# Editing a nanobody against the Sog VWFC domain

The target was the VWFC domain of the *Drosophila melanogaster* dorsal-ventral patterning protein Sog.

Target sequence: RGCRLGEQFHPAGASWHPFLPPNGFDTCTTCSCDPLTLEIRCPRLVCPPLQCSEKLAYRPDKKACCKICP

Starting nanobody, numbered sequentially along the chain: QVQLQESGGGLVQPGGSLRLSCAASGFTFSSANVGWVRQAPGEGREWVSAIGGDDGSTYYADSVKGRFTIARDNVKNTLYLLMDSLKSDDTAVYYCARQGYYDDGGGGGIDYWGQGTQVTVSS

Co-folded model of the target and the binder:
Amino acid sequence: RGCRLGEQFHPAGASWHPFLPPNGFDTCTTCSCDPLTLEIRCPRLVCPPLQCSEKLAYRPDKKACCKICP
Amino acid sequence: QVQLQESGGGLVQPGGSLRLSCAASGFTFSSANVGWVRQAPGEGREWVSAIGGDDGSTYYADSVKGRFTIARDNVKNTLYLLMDSLKSDDTAVYYCARQGYYDDGGGGGIDYWGQGTQVTVSS
């Protein structure tokens, strides 16, 4: 059981980042397949305001959508 | 330091097959968003296929669906592209690429790519 998005199949309860050519995987958007309703939802993350100078902010890994403060 | 080293290109007749390999080092390969980008003479670069680090989601360009298969071997830190039923339109330099972060200024850009491997499909 799962969700279909175009030709892609995603199992119930799965989460993923959509691929948006030419840019690539959109790491600010997380899609999920609701395990009960089998509906797909793809909310886009709104990054919180930094609580430090932008010079100090960093991404905890190279694909992270948001920067964080030390 | 991040390195991506492609191999496996060559000259092949139409209908033939090739397997491209990309040896990766210097980063956590199993969680990275990685894929293959090609550039034909006189054309821009295009994503051929990609595989996501989080859930293993795959992408294939419409022009290669059903013919190409991307695979990732996290034990060997190696990315593969299995190319079957090759056509002259597949002639290009193929680059192994790692996708960086997504942001509004150009998000999801390639932050590392290798030197490329030439694939030539000619009768």

All structures and outcomes were computed rather than measured, so experiments might show different effects on binding.

## Round 1: F29V + A32V + Q99D

Binder residues F29 and A32, in CDR1, had no stable target contact, while Q99 in CDR3 lay against target G24 and F25 and hydrogen-bonded to the F25 backbone. Predicted affinity decreased sharply, and the starting design remained the reference. No reliable complex emerged. Aspartate may have been unable to replace glutamine's hydrogen bond, although the edits were not separated.

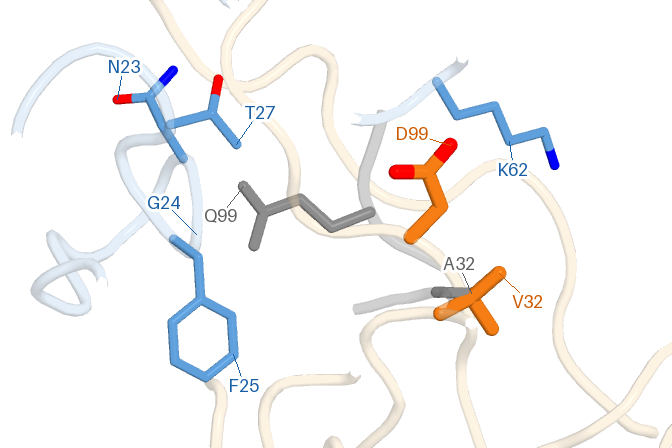
Q99D and A32V with target N23, G24, F25, T27 and K62; old side chains are gray, new ones orange and target residues blue. Throughout, dashed lines are the polar contacts of just the one model drawn; only those that persist from model to model count as bonds in the text.

## Round 2: D55Y

In CDR2, binder D55 rested against target W16. Tyrosine increased predicted affinity, and this design became the reference. Y55 contacted target S15, W16, H17 and T30, while neighbouring binder D54 gained contact with H17. The broad ring probably covered this partly aromatic patch better than a short, charged side chain.

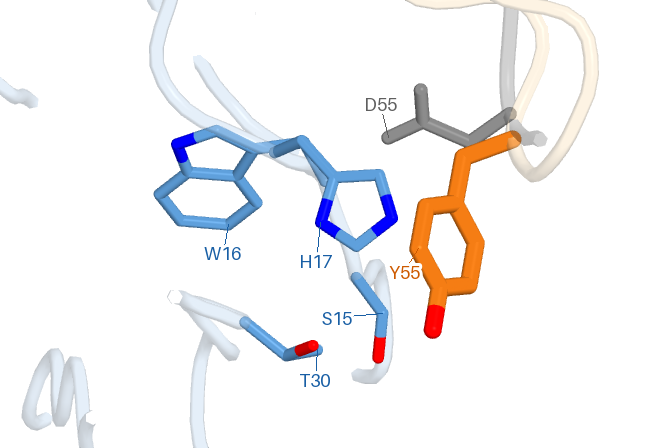
D55Y with target S15, W16, H17 and T30.

## Round 3: D54E

Binder D54 hydrogen-bonded to target H17 and formed a salt bridge with target K63. Lengthening it to glutamate left predicted affinity essentially unchanged, and the edit was dropped. E54 kept the hydrogen bond and still touched K63, but without the salt bridge, a loss that new contacts elsewhere may have offset.

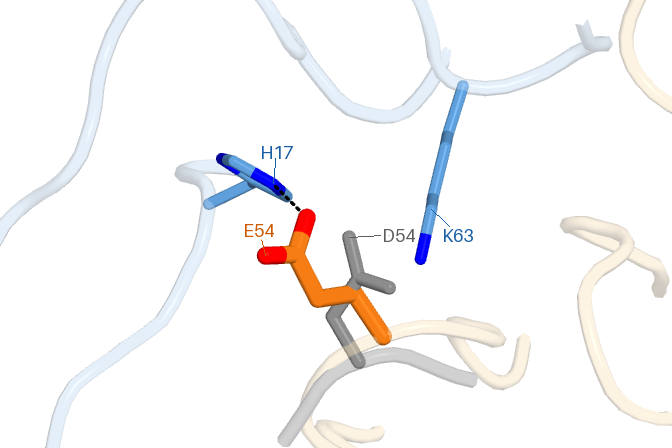
D54E with target H17 and K63.

## Round 4: Y55Q

The reference's Y55 spanned target S15, W16, H17 and T30. With glutamine there, predicted affinity decreased. Q55 made no lasting contact, binder D54 lost target H17, and binder Y59 lost target P21. In this design, the ring apparently helped seat the surrounding loop.

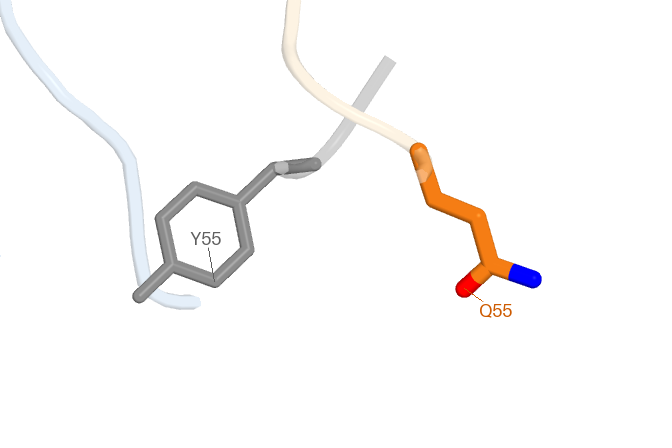
Y55Q, with the old binder overlaid on the new pose and no target residue near enough to draw.

## Round 5: D104L

Binder D104, in CDR3, had no persistent target partner in the reference. Leucine made little difference to predicted affinity and was not kept. It reached target C28, while binder Y101 and Y102 gained contacts with target D61 and R59, respectively. These gains did not explain the neutral result.

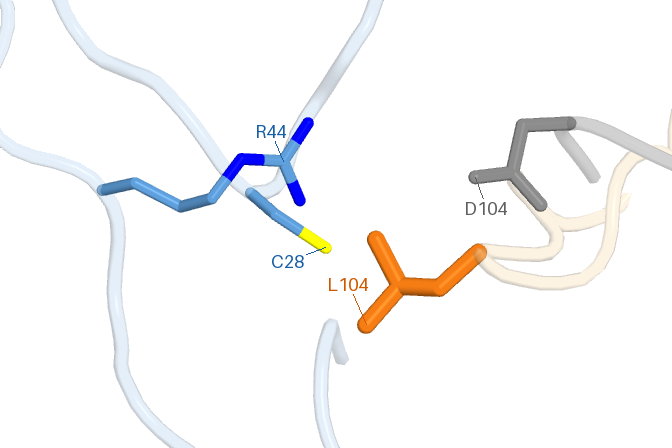
D104L with target C28 and R44, the old binder overlaid on the new pose.

## Round 6: D54S

Serine replaced binder D54, which engaged target H17 and K63. A slight decrease in predicted affinity followed. S54 only grazed H17, and a salt bridge between binder D111 and target K62 also disappeared. Since glutamate had been tolerated, a negative charge at 54 seemed modestly useful near the target's lysines.

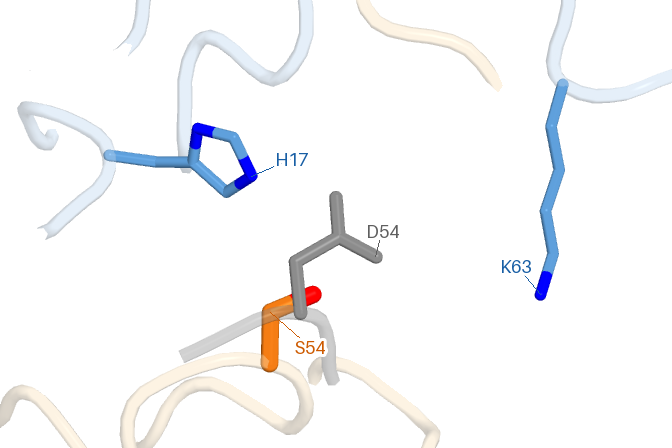
D54S with target H17 and K63.

## Round 7: A50I + D54N + Y59E

In the binder's CDR2, A50 touched target F19 and F25, D54 engaged H17 and K63, and Y59 lay against F19 and P21. Together, the edits greatly decreased predicted affinity, and the binder could not be placed with confidence. Crowding at 50 or a new charge beside target F19 could have disrupted this hydrophobic patch, but neither was tested alone.

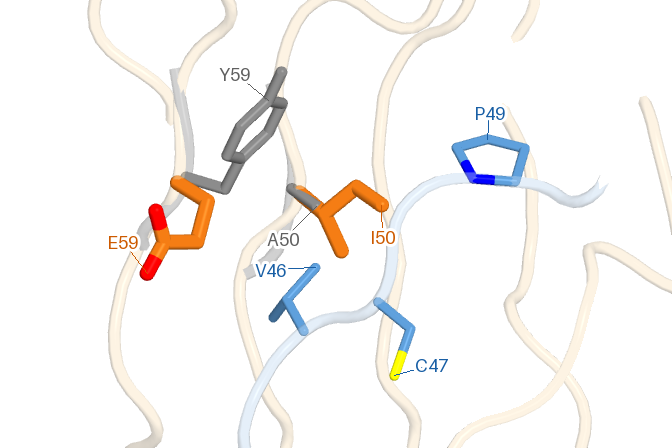
A50I and Y59E with target V46, C47 and P49, the old binder overlaid on the new pose.

## Round 8: Y55W + Q99S + D103L

Binder Y55 covered target S15, W16, H17 and T30, Q99 engaged target G24 and F25, and D103 in CDR3 had no stable partner. Predicted affinity increased, and all three edits entered the reference.

W55 retained only H17, and S99 merely brushed target F19, N23 and G24. L103 settled against target R59 and K63, whose long side chains offer nonpolar surface beneath their charged tips. Binder W47 also gained target P21, and binder Y101 gained T27 and K63. Better CDR3 packing was a plausible cause, though this round could credit no single edit.

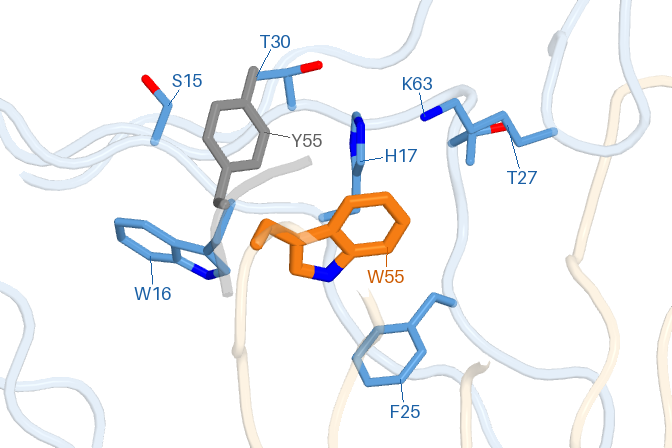
Y55W with target S15, W16, H17, F25, T27, T30 and K63.

## Round 9: D54E + S99T + G100H

All three binder residues made only glancing contacts: D54 with target K63, S99 with F19, N23 and G24, and G100 with N23, G24 and F25. The combination caused a large decrease in predicted affinity. E54 formed a salt bridge with K63, but T99 and H100 gained nothing, binder Y102 lost target L20, and binder G107 lost its hydrogen bond to target N23. Added bulk at 99 and 100 may have distorted CDR3.

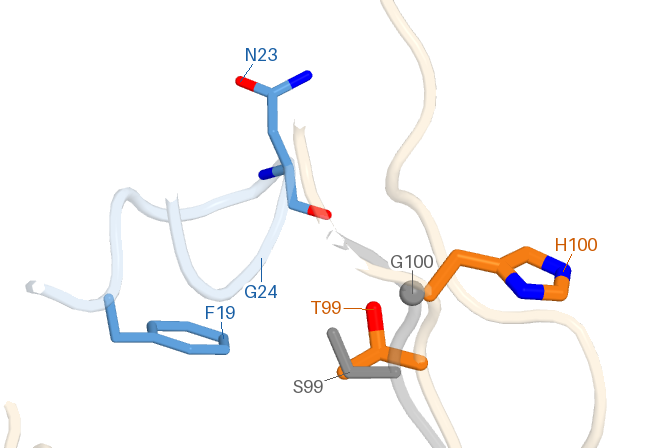
S99T and G100H with target F19, N23 and G24.

## Round 10: A50V + D104W + G108T

Binder A50 sat against target F19 and F25, and G108 skimmed target N23. Binder D104 now touched target C47 and C65, with backbone hydrogen bonds to R59 and C65. Predicted affinity decreased steeply, and no dependable binding arrangement was found. Each edit enlarged a residue at the interface, so crowding was plausible at any of the three sites.

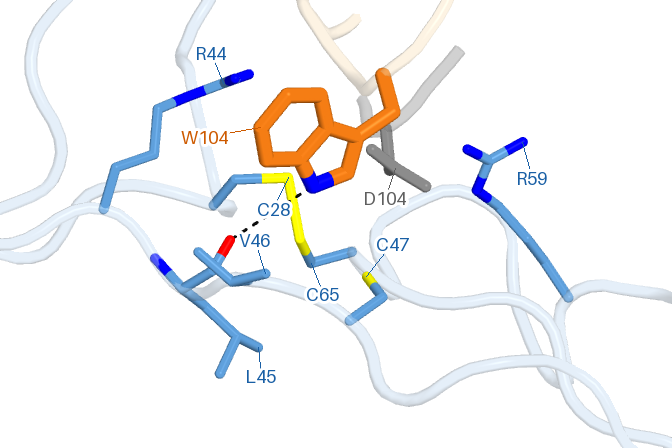
D104W with target C28, R44, L45, V46, C47, R59 and C65.

## Round 11: L103M

Binder L103 lay along target R59 and K63. Methionine decreased predicted affinity. It kept both partners, but binder W47, T58 and Y102 lost contacts with target P21, Q8 and L20, respectively, despite gains elsewhere in CDR2. The more flexible side chain perhaps positioned the binder less well than branched leucine.

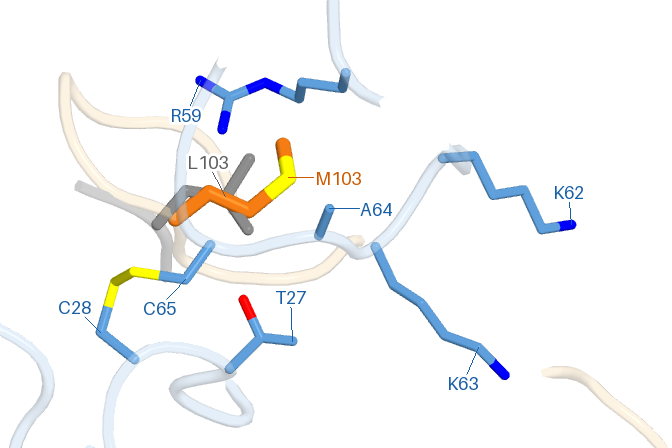
L103M with target T27, C28, R59 and K62 to C65.

## Round 12: L103D

This edit restored the original aspartate in place of binder L103, beside target R59 and K63. Predicted affinity decreased greatly. Although D103 formed a salt bridge with R59 and touched target C65, it lost K63, binder D104 lost its hydrogen bond to R59, and binder Y102 lost target L20. The reversal isolated leucine's value in this design and suggested that nonpolar packing mattered more here than charge pairing.

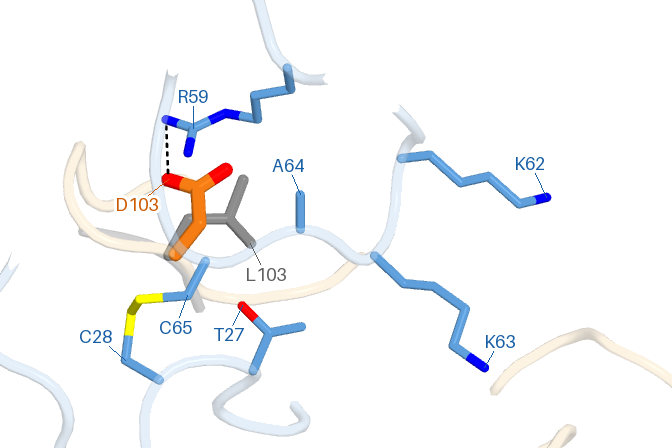
L103D with target T27, C28, R59 and K62 to C65.

## Round 13: G109W

Binder G109, in CDR3, shared a backbone-to-backbone hydrogen bond with target N23. Tryptophan brought a large decrease in predicted affinity and left the binder's placement uncertain. The close backbone approach probably depended on glycine's small size or conformational freedom.

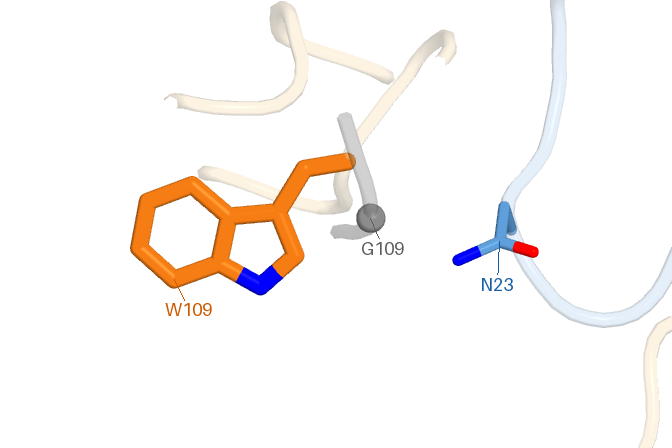
G109W with target N23, the old binder overlaid on the new pose.

## Round 14: L103F

Phenylalanine replaced binder L103, which contacted target R59 and K63. Predicted affinity decreased. The ring kept both partners and added target T27, K62 and A64, but the binder's framework residue W47 lost target P21 and its hydrogen bond to P22, and Y102 again lost target L20. A larger local footprint seemed to come at the cost of fit elsewhere.

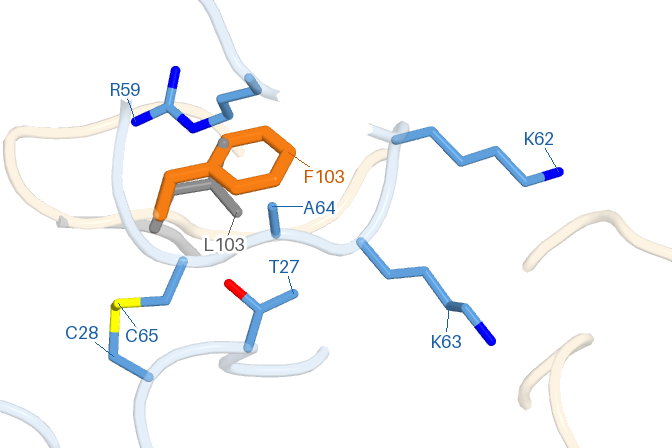
L103F with target T27, C28, R59 and K62 to C65.

## Round 15: W55V

Binder W55 leaned on target H17. With valine, predicted affinity increased slightly, and the edit was carried into the reference. V55 only brushed target S15, so the contacts did not explain the gain. A large ring at 55 was apparently dispensable in this design.

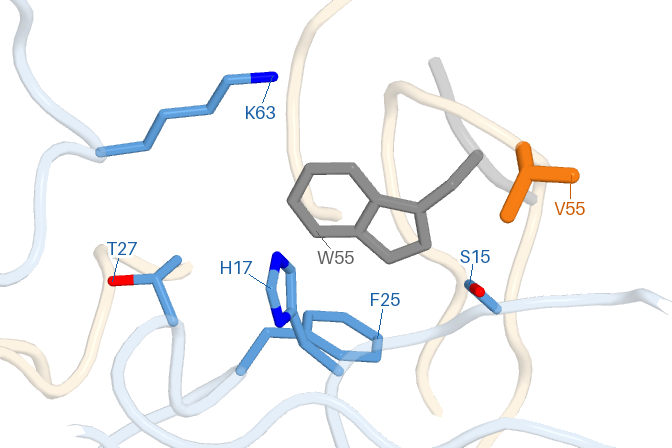
W55V with target S15, H17, F25, T27 and K63.

## Round 16: V55S

Binder V55 made only light contact with target S15. Predicted affinity was about the same with serine, and valine stayed. S55 had no lasting partner, suggesting that this position contributed little once CDR3 had changed.

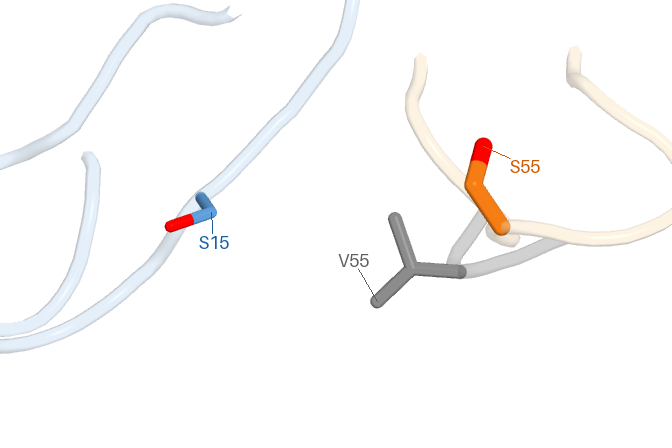
V55S with target S15.

## Round 17: Y101L

In CDR3, binder Y101 contacted target F25, T27, K62 and K63. Leucine sharply decreased predicted affinity, and the complex could not be modelled reliably. Tyrosine's long, flat side chain probably bridged these two target segments in a way that leucine could not.

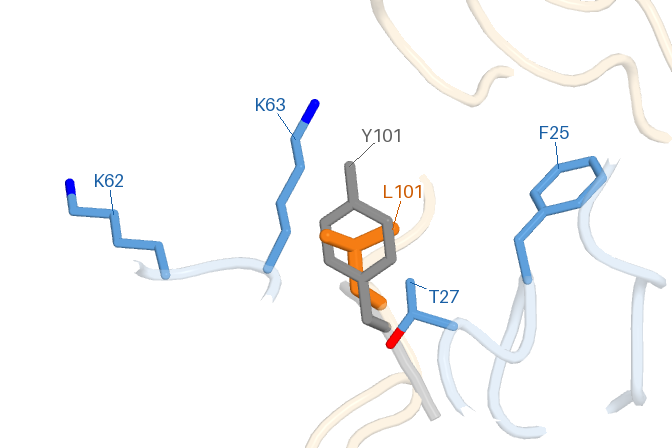
Y101L with target F25, T27, K62 and K63.

## The resulting design: D55V + Q99S + D103L

The best design came from round 15: QVQLQESGGGLVQPGGSLRLSCAASGFTFSSANVGWVRQAPGEGREWVSAIGGDVGSTYYADSVKGRFTIARDNVKNTLYLLMDSLKSDDTAVYYCARSGYYLDGGGGGIDYWGQGTQVTVSS

Its predicted affinity was far higher than the starting nanobody's, and its interface was modelled with moderate confidence.

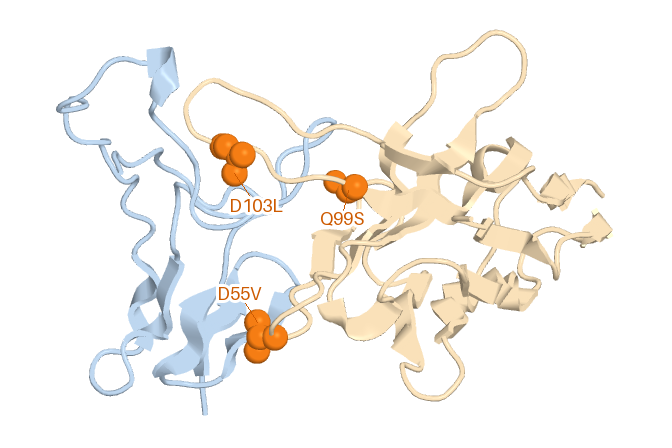
The final complex, with the target pale blue, the binder pale orange and side chains that differ from the start as orange spheres.

## What the predictions favored

The predictions favored a binder that covered the target's hydrophobic loop from F19 to F25, using aromatic W47 and Y59, a small A50, and N33 against F25. In CDR3, they favored aromatic Y101 between target F25 and K63, and leucine at 103 along target R59 and K63. Binder Y102, D104, G107 and G109 supplied backbone hydrogen bonds, as did T58 in CDR2. Of these positions, only 101, 103 and 109 had their preferences supported by single edits.

An acidic binder residue at 54, near target K63, appeared modestly helpful. Position 55 depended on context: tyrosine helped early, but valine or serine sufficed later.

The predictions argued against leucine at 101, tryptophan at 109, and methionine, phenylalanine or especially aspartate at 103. Combined edits also cautioned, less directly, against added bulk at 50, 100, 104 or 108 and acidic residues at 59 or 99. Extra contacts or a new salt bridge brought no predicted benefit when CDR3 lost its established contacts with the target's central loop.